The target is a bacterial BolA family transcriptional regulator: MAVSLQFVKECIEKSLPGSQVSVRDLVGDGDHLEALVVSEAFEGKGLLEQHKMVFNALGETMKADLHALKLKTYSPSQWEKTKQS

The starting design is a 92-residue minibinder: GPSLEELIERMFIAMMVLSSYLPEFEIDREMWRAMREFVKTPEARRLLAEVERILNRAEEPRAKVKRELRKVGKRVRRKVRKVARKLKKAAQ

Structure prediction before any mutation:
């Protein structure tokens, strides 16, 4: 079953208020999504906890389809470092 | 100890991180299915703990974490692919 980009974005935003959430369909088929999440809730947390927080935000209705989702997580501090030279 | 379902969820998250941050770490549907069998082994428990230790380093620069993940990710991929081959052979 294809997964809605907007649904994924809204689920994450609801659970992690104030976060920057971008979801794109890598192939255009609804089965190869990538979500980028930048959240203050991720500060001081490693990749494992950051991913668990998003996994939990997506809930039971999404867990069967999570194999179709690539997920990149950053705190605001980590996101700013991706811009430095 | 942790339940089988808990181990499956933890390994799923670990492999999702590997797939998301390591472009060379591709996981197809056969590998996702094989992971559910691999997690039943004591070897998988030790490897999962190693991956999780690396991923819990909140203060480490992402580049250093990524380098360590690349090493352990090769091991994860190799072990899961071995199980995938066994499952395919058993189905013949």
């Amino acid at each position: 079953m294809a997964v809605s980009l907007q649904f994924v974005k809204e689920c994450i935003e609801k659970s992690l208020p104030g976060s920057q959430v971008s979801v794109r369909d890598l192939v255009g088929d609804g089965d190869h999504l990538e979500a980028l999440v930048v959240s203050e809730a991720f500060e001081g947390k490693g990749l494992l906890e950051q991913h668990k927080m998003v996994f939990n935000a997506l809930g039971e209705t999404m867990k069967a389809d999570l194999h179709a989702l690539k997920l990149k997580t950053y705190s605001p501090s980590q996101w700013e470092k991706t811009k430095q030279s | 100890g942790p339940s089988l379902e808990e181990l499956i969820e933890r390994m799923f998250i670990a492999m999702m991180v590997l797939s998301s941050y390591l472009p060379e770490f591709e996981i197809d549907r056969e590998m996702w299915r094989a992971m559910r069998e691999f997690v039943k082994t004591p070897e998988a428990r030790r490897l999962l703990a190693e991956v999780e230790r690396i991923l819990n380093r909140a203060e480490e620069p992402r580049a250093k974490v990524k380098r360590e993940l690349r090493k352990v990710g090769k091991r994860v991929r190799r072990k899961v692919r071995k199980v995938a081959r066994k499952l395919k052979k058993a189905a013949q």

The site spans a target helix bearing L47, L48, H51, K52 and F55, a patch around L66 and H67, and strand residues including L71 and T73. The binder meets it with four helices and begins as the current lead. Every structure and binding effect described here comes from computation, not experiment.

## Step 1: Y21T

Binder Y21 rests against target L47, H51 and K72 and hydrogen-bonds to the T73 backbone, so what does Y21T do? The substitution is predicted to be neutral, and the lead stays. Threonine only grazes L47, while binder M16 gains contact with target F55, which may offset the loss.

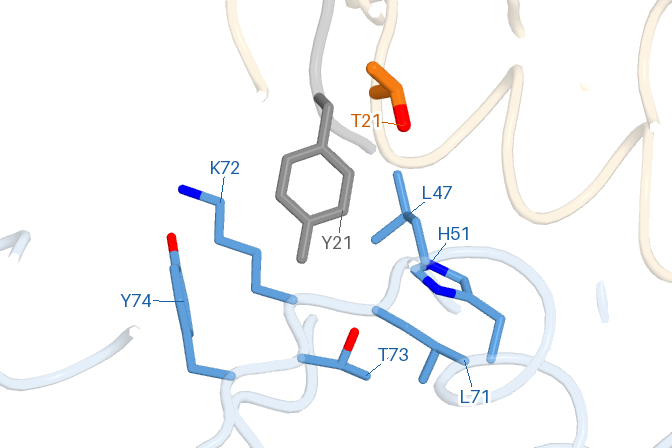
Y21T, with the old side chain gray, the new one orange, and target L47, H51, L71, K72, T73 and Y74 blue. Dashes in these pictures mark polar contacts in a single prediction; only those that persist from model to model count as bonds in the text.

## Step 2: N56Y

What happens when N56Y enlarges a binder residue that just brushes target L48? The prediction is neutral, so asparagine remains. Tyrosine only skims target G46, apparently finding little surface to cover.

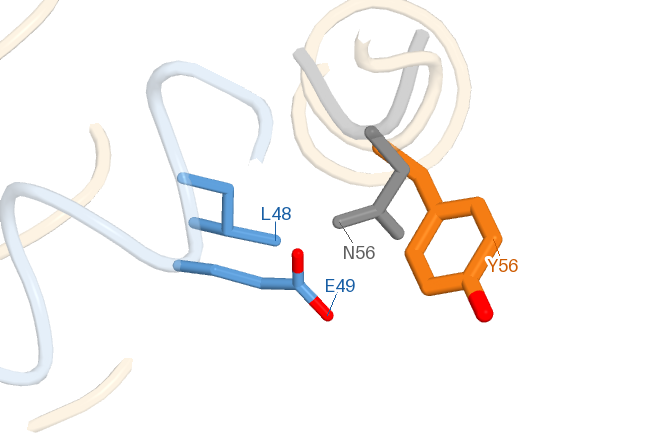
N56Y beside target L48 and E49.

## Step 3: V17A

Binder V17 leans on target H51; how does V17A fare? It is predicted to make little difference and is set aside. Alanine hardly reaches H51, and binder R62 stops packing against target L47. New contacts may compensate: binder M16 meets target L69, and binder S19 hydrogen-bonds to target K70.

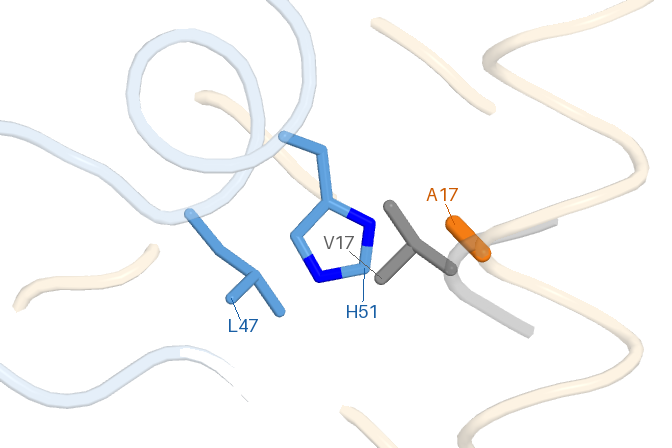
V17A with target L47 and H51.

## Step 4: L55A

Binder L55 both packs against target L47 and L48 and joins them through backbone-to-backbone hydrogen bonds. What follows from L55A? It is predicted to be beneficial and becomes the current lead.

Alanine keeps the hydrogen bonds and the L48 contact, while binder V17 now reaches target L48 and binder R62 settles against target Q78. Backbone bonding requires a close approach, which alanine may accommodate more comfortably than leucine's particular shape.

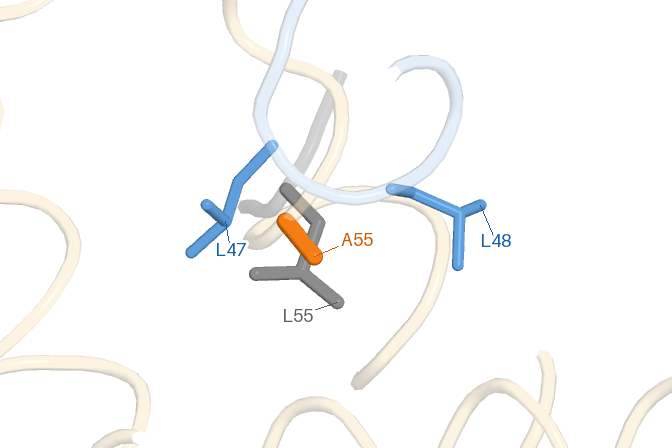
L55A next to target L47 and L48.

## Step 5: I13E+F25Y+R29F+N56I

Binder I13 lies against target K52 and F55, while binder F25 and R29 graze target K70 and H67, respectively. Binder N56 now contacts target L48 and hydrogen-bonds to the E49 backbone. How does I13E+F25Y+R29F+N56I compare?

The combination is predicted to be strongly deleterious and is dropped. E13 loses target F55, as does binder E9. Neither new aromatic residue holds a steady contact, and I56 lacks the hydrogen bond. Placing a charge beside the nonpolar F55 ring is a plausible cost, though this step cannot isolate it.

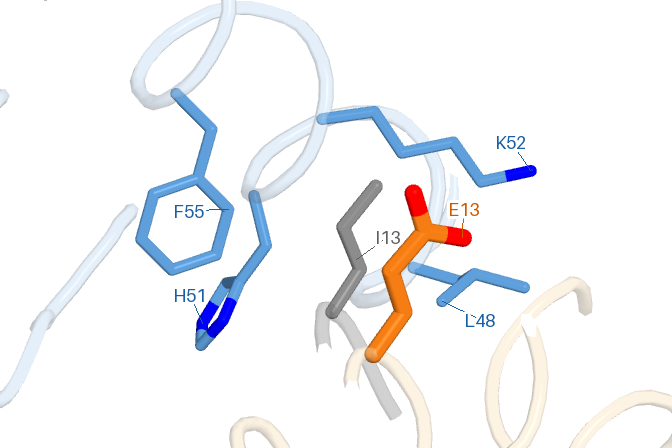
I13E among target L48, H51, K52 and F55.

## Step 6: A55Y

With binder A55 backbone-bonded to target L47 and L48 and nestled against L48, what does A55Y bring? The predicted effect is strongly deleterious, so alanine stays. Tyrosine still touches L48, but the backbone bonds vanish, along with contacts from binder V17 and N56. The ring probably wedges the chains apart.

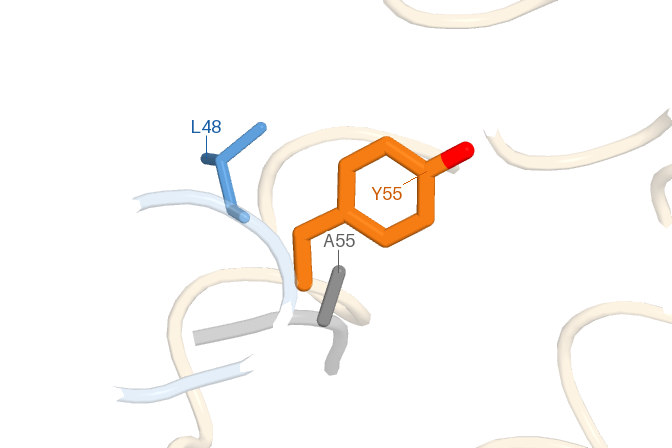
A55Y against target L48.

## Step 7: A55I

What about A55I, at the same backbone-bonded spot beside target L47 and L48? This one is predicted to be neutral, leaving the lead unchanged. Isoleucine preserves the backbone bonds and L48 packing, although binder V17, N56 and R62 shed some contacts. The position apparently has room for more than a methyl group if the shape suits.

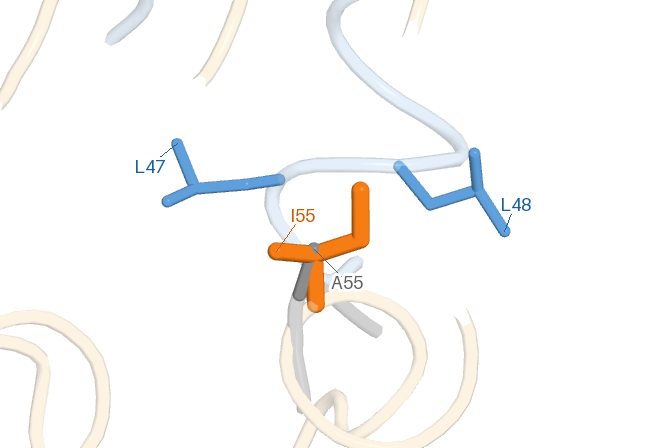
A55I with target L47 and L48.

## Step 8: A55W

How does the design respond when A55W replaces that alanine against target L47 and L48? Tryptophan is predicted to be highly deleterious and is not kept. It contacts both leucines, yet the backbone bonds disappear, as with tyrosine. Extra side-chain packing seems a poor trade for those bonds.

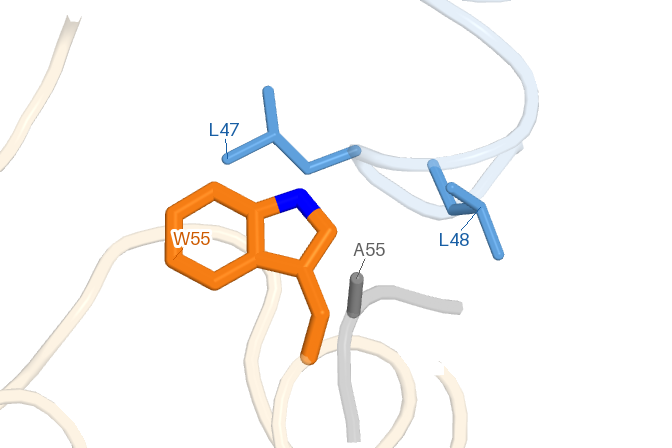
A55W alongside target L47 and L48.

## Step 9: F12M

Binder F12 sits against target F55 and L66; what comes of F12M? Methionine is predicted to be beneficial, and it joins L55A in the current lead. It retains both contacts and adds target K63, while binder W32 gains target L66 and some contacts from binder V17, N56 and R62 lapse. A flexible nonpolar chain may follow this surface better than a rigid ring.

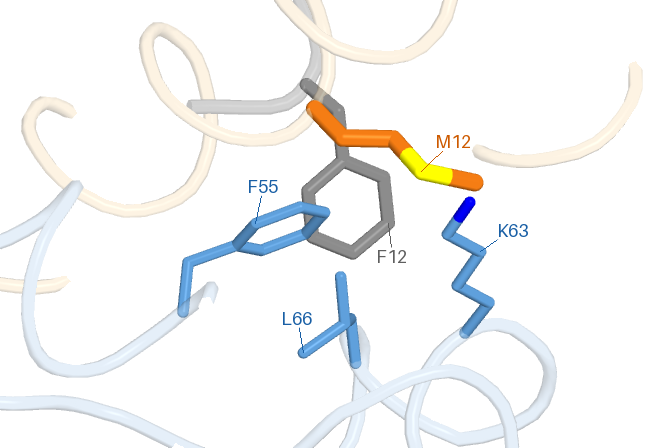
F12M near target F55, K63 and L66.

## Step 10: S19E+I27W+R29Q+R62S

Binder S19 brushes target K70, and target H67 is touched lightly by binder I27 and more fully by R29. Binder R62 lies along target L47 and hydrogen-bonds to Q50, Q78 and the T73 backbone. Where does S19E+I27W+R29Q+R62S land?

Predicted to be strongly deleterious, the set is discarded. Q29 hydrogen-bonds to target H67, but E19, W27 and S62 make no lasting contact. Serine is probably too short to replace arginine's network, though the other substitutions may share the blame.

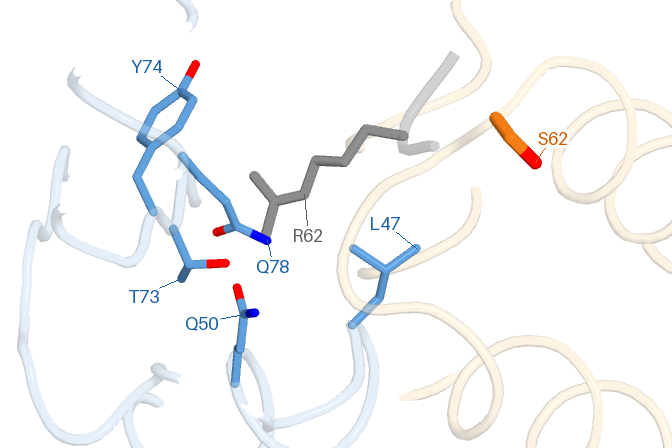
R62S with target L47, Q50, T73, Y74 and Q78.

## Step 11: V17L+S20A+I27V+R57P

Binder V17 contacts target H51, and binder S20 hydrogen-bonds with target L71 and K72. Binder I27 and R57 skim target H67 and G46, respectively. What is the net effect of V17L+S20A+I27V+R57P?

It comes out as neutral in the prediction, and the lead holds. L17 extends to target L47 and L48 and V27 packs against H67, but A20 gives up the hydrogen bonds. Nonpolar gains and polar losses may cancel.

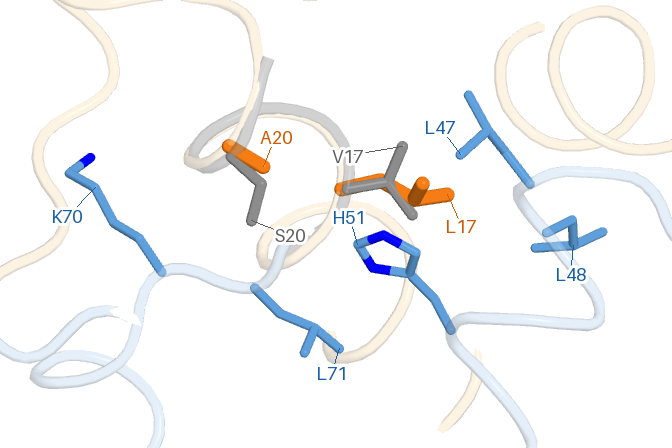
V17L+S20A among target L47, L48, H51, K70 and L71.

## Step 12: R29F

Binder R29 rests on target H67, so what does R29F do alone? No appreciable change is predicted, and arginine stays. Phenylalanine has no stable target contact, which suggests that this particular H67 interaction contributes little.

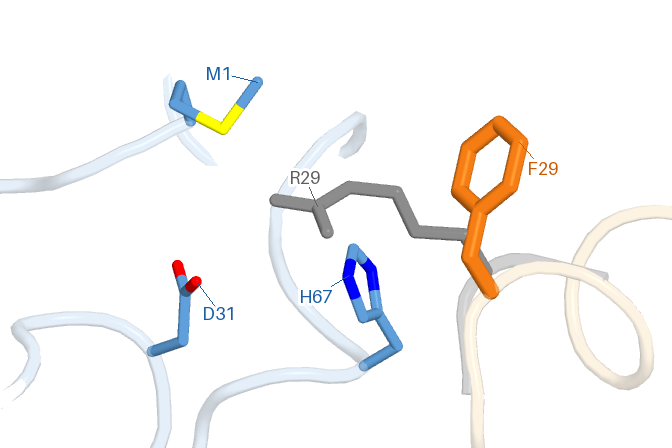
R29F with target M1, D31 and H67.

## Step 13: I13F+A55R+A58T+R62W

Binder I13 contacts target K52 and F55, and binder A55 bonds to the target backbone at L47 and L48. Binder A58 touches target K45, while binder R62 links target L47, Q50, T73 and Q78. How does I13F+A55R+A58T+R62W perform?

It is predicted to be severely deleterious and is left behind. The binder cannot be placed reliably on the target, so there are no new contacts to interpret. Crowding from several enlarged side chains is one possible cause.

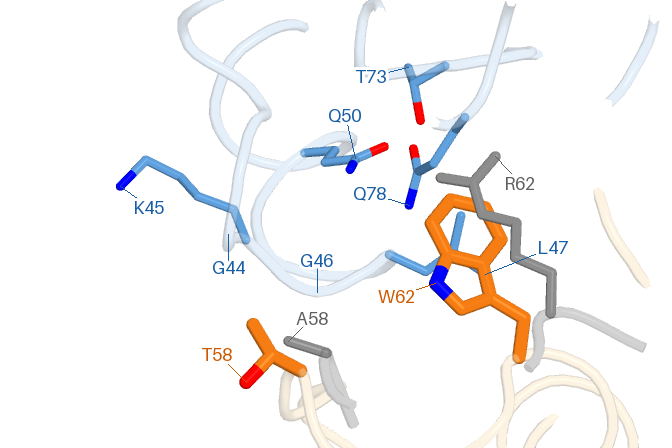
A58T+R62W with target G44, K45, G46, L47, Q50, T73 and Q78.

## Step 14: I13P+M16F+D28T+R62Q

Binder I13 meets target K52 and F55, and binder M16 covers target H51, F55 and L71. Binder D28 grazes target H67, and binder R62 holds its network around target Q50 and T73. What results from I13P+M16F+D28T+R62Q?

A large deleterious effect is predicted, so the lead stands. Binder positions 9, 12, 13 and 16 all lose target F55. Q62 keeps much of arginine's network, though not the bond to target Q50. Proline may distort the first helix, but its effect cannot be separated from the others.

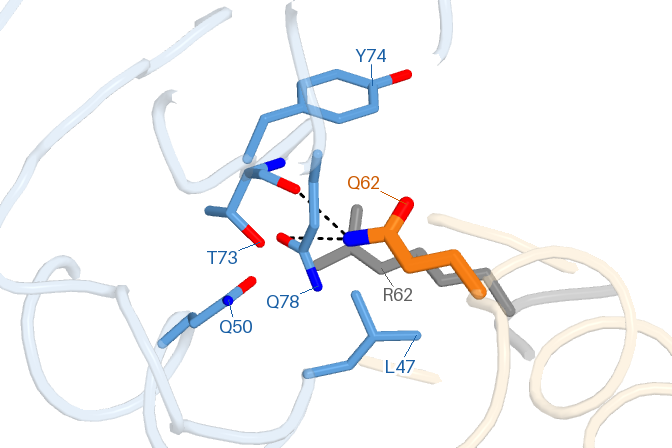
R62Q beside target L47, Q50, T73, Y74 and Q78.

## Step 15: Y21E+I27M+W32M+R53E

Binder Y21 contacts target L47 and H51. Binder I27 brushes target H67, binder W32 covers target L66 and H67, and binder R53 has no steady partner. What does Y21E+I27M+W32M+R53E change?

Together they are predicted to be beneficial, and all enter the current lead. M27 packs against target L66 and H67, M32 keeps L66, E21 keeps L47, and E53 remains unengaged. The methionines may fit the L66 patch better, and the glutamates may suit nearby target lysines, but no single substitution can take the credit.

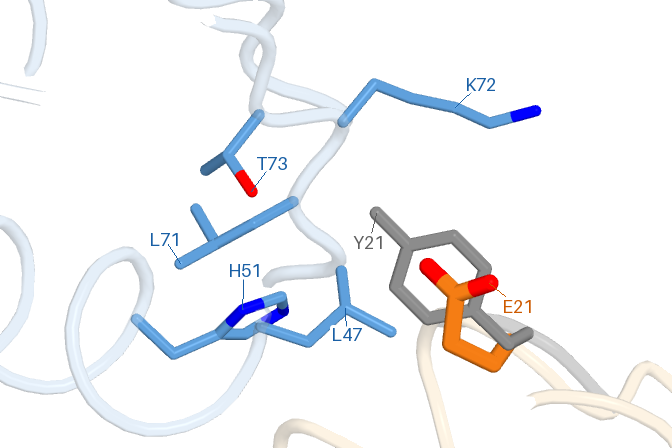
Y21E near target L47, H51, L71, K72 and T73.

## Step 16: M27I+D28S+R29K+R75K

Binder M27 touches target L66 and H67, and binder D28 skims H67. Binder R29 contacts H67 too and forms a salt bridge with target D65, while binder R75 makes no consistent contact. How does M27I+D28S+R29K+R75K turn out?

The group is predicted to be neutral and is not adopted. I27 loses target L66 and K29 loses the salt bridge, with both retaining H67. Neither lost contact appears essential here.

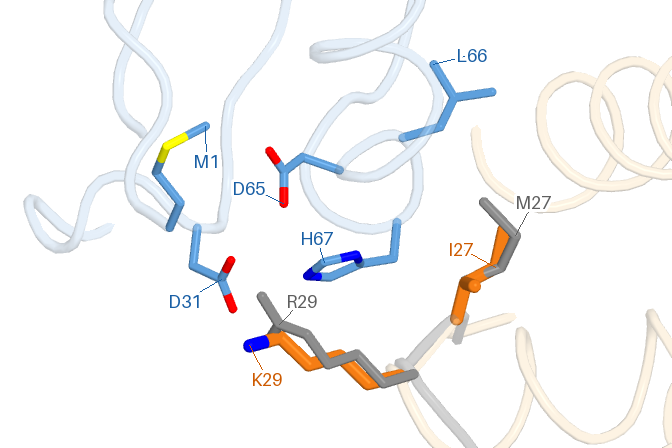
M27I+R29K with target M1, D31, D65, L66 and H67.

## The resulting design

The best design overall carries F12M+Y21E+I27M+W32M+R53E+L55A, a combination predicted to be strongly beneficial relative to the start: GPSLEELIERMMIAMMVLSSELPEFEMDREMMRAMREFVKTPEARRLLAEVEEIANRAEEPRAKVKRELRKVGKRVRRKVRKVARKLKKAAQ

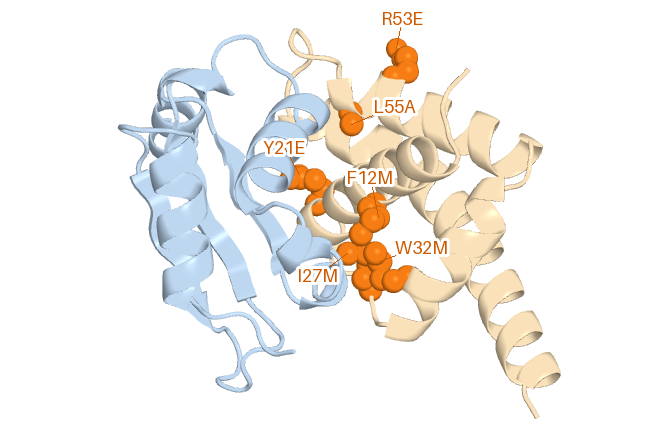
The final complex, with the target pale blue, the binder pale orange, and side chains that differ from the start as orange spheres.

## What this target wants

The predictions favor a close backbone approach to target L47 and L48. At binder position 55, alanine or isoleucine serves well and leucine less so, while large aromatic rings forfeit the backbone hydrogen bonds.

They also favor nonpolar coverage of target F55 and L66 by binder M12, I13 and M16, with methionine preferred over phenylalanine at position 12. Binder M27 and M32 extend that coverage, and binder R62 supplies a long hydrogen-bonding side chain for target Q50 and the T73 backbone. Apart from position 12, these preferences rest on grouped substitutions and are less certain.

Binder positions 17, 21, 29 and 56 tolerate the single substitutions tried. The clearest thing to avoid is aromatic bulk at binder position 55, followed more tentatively by charge or proline at 13 and loss of arginine at 62.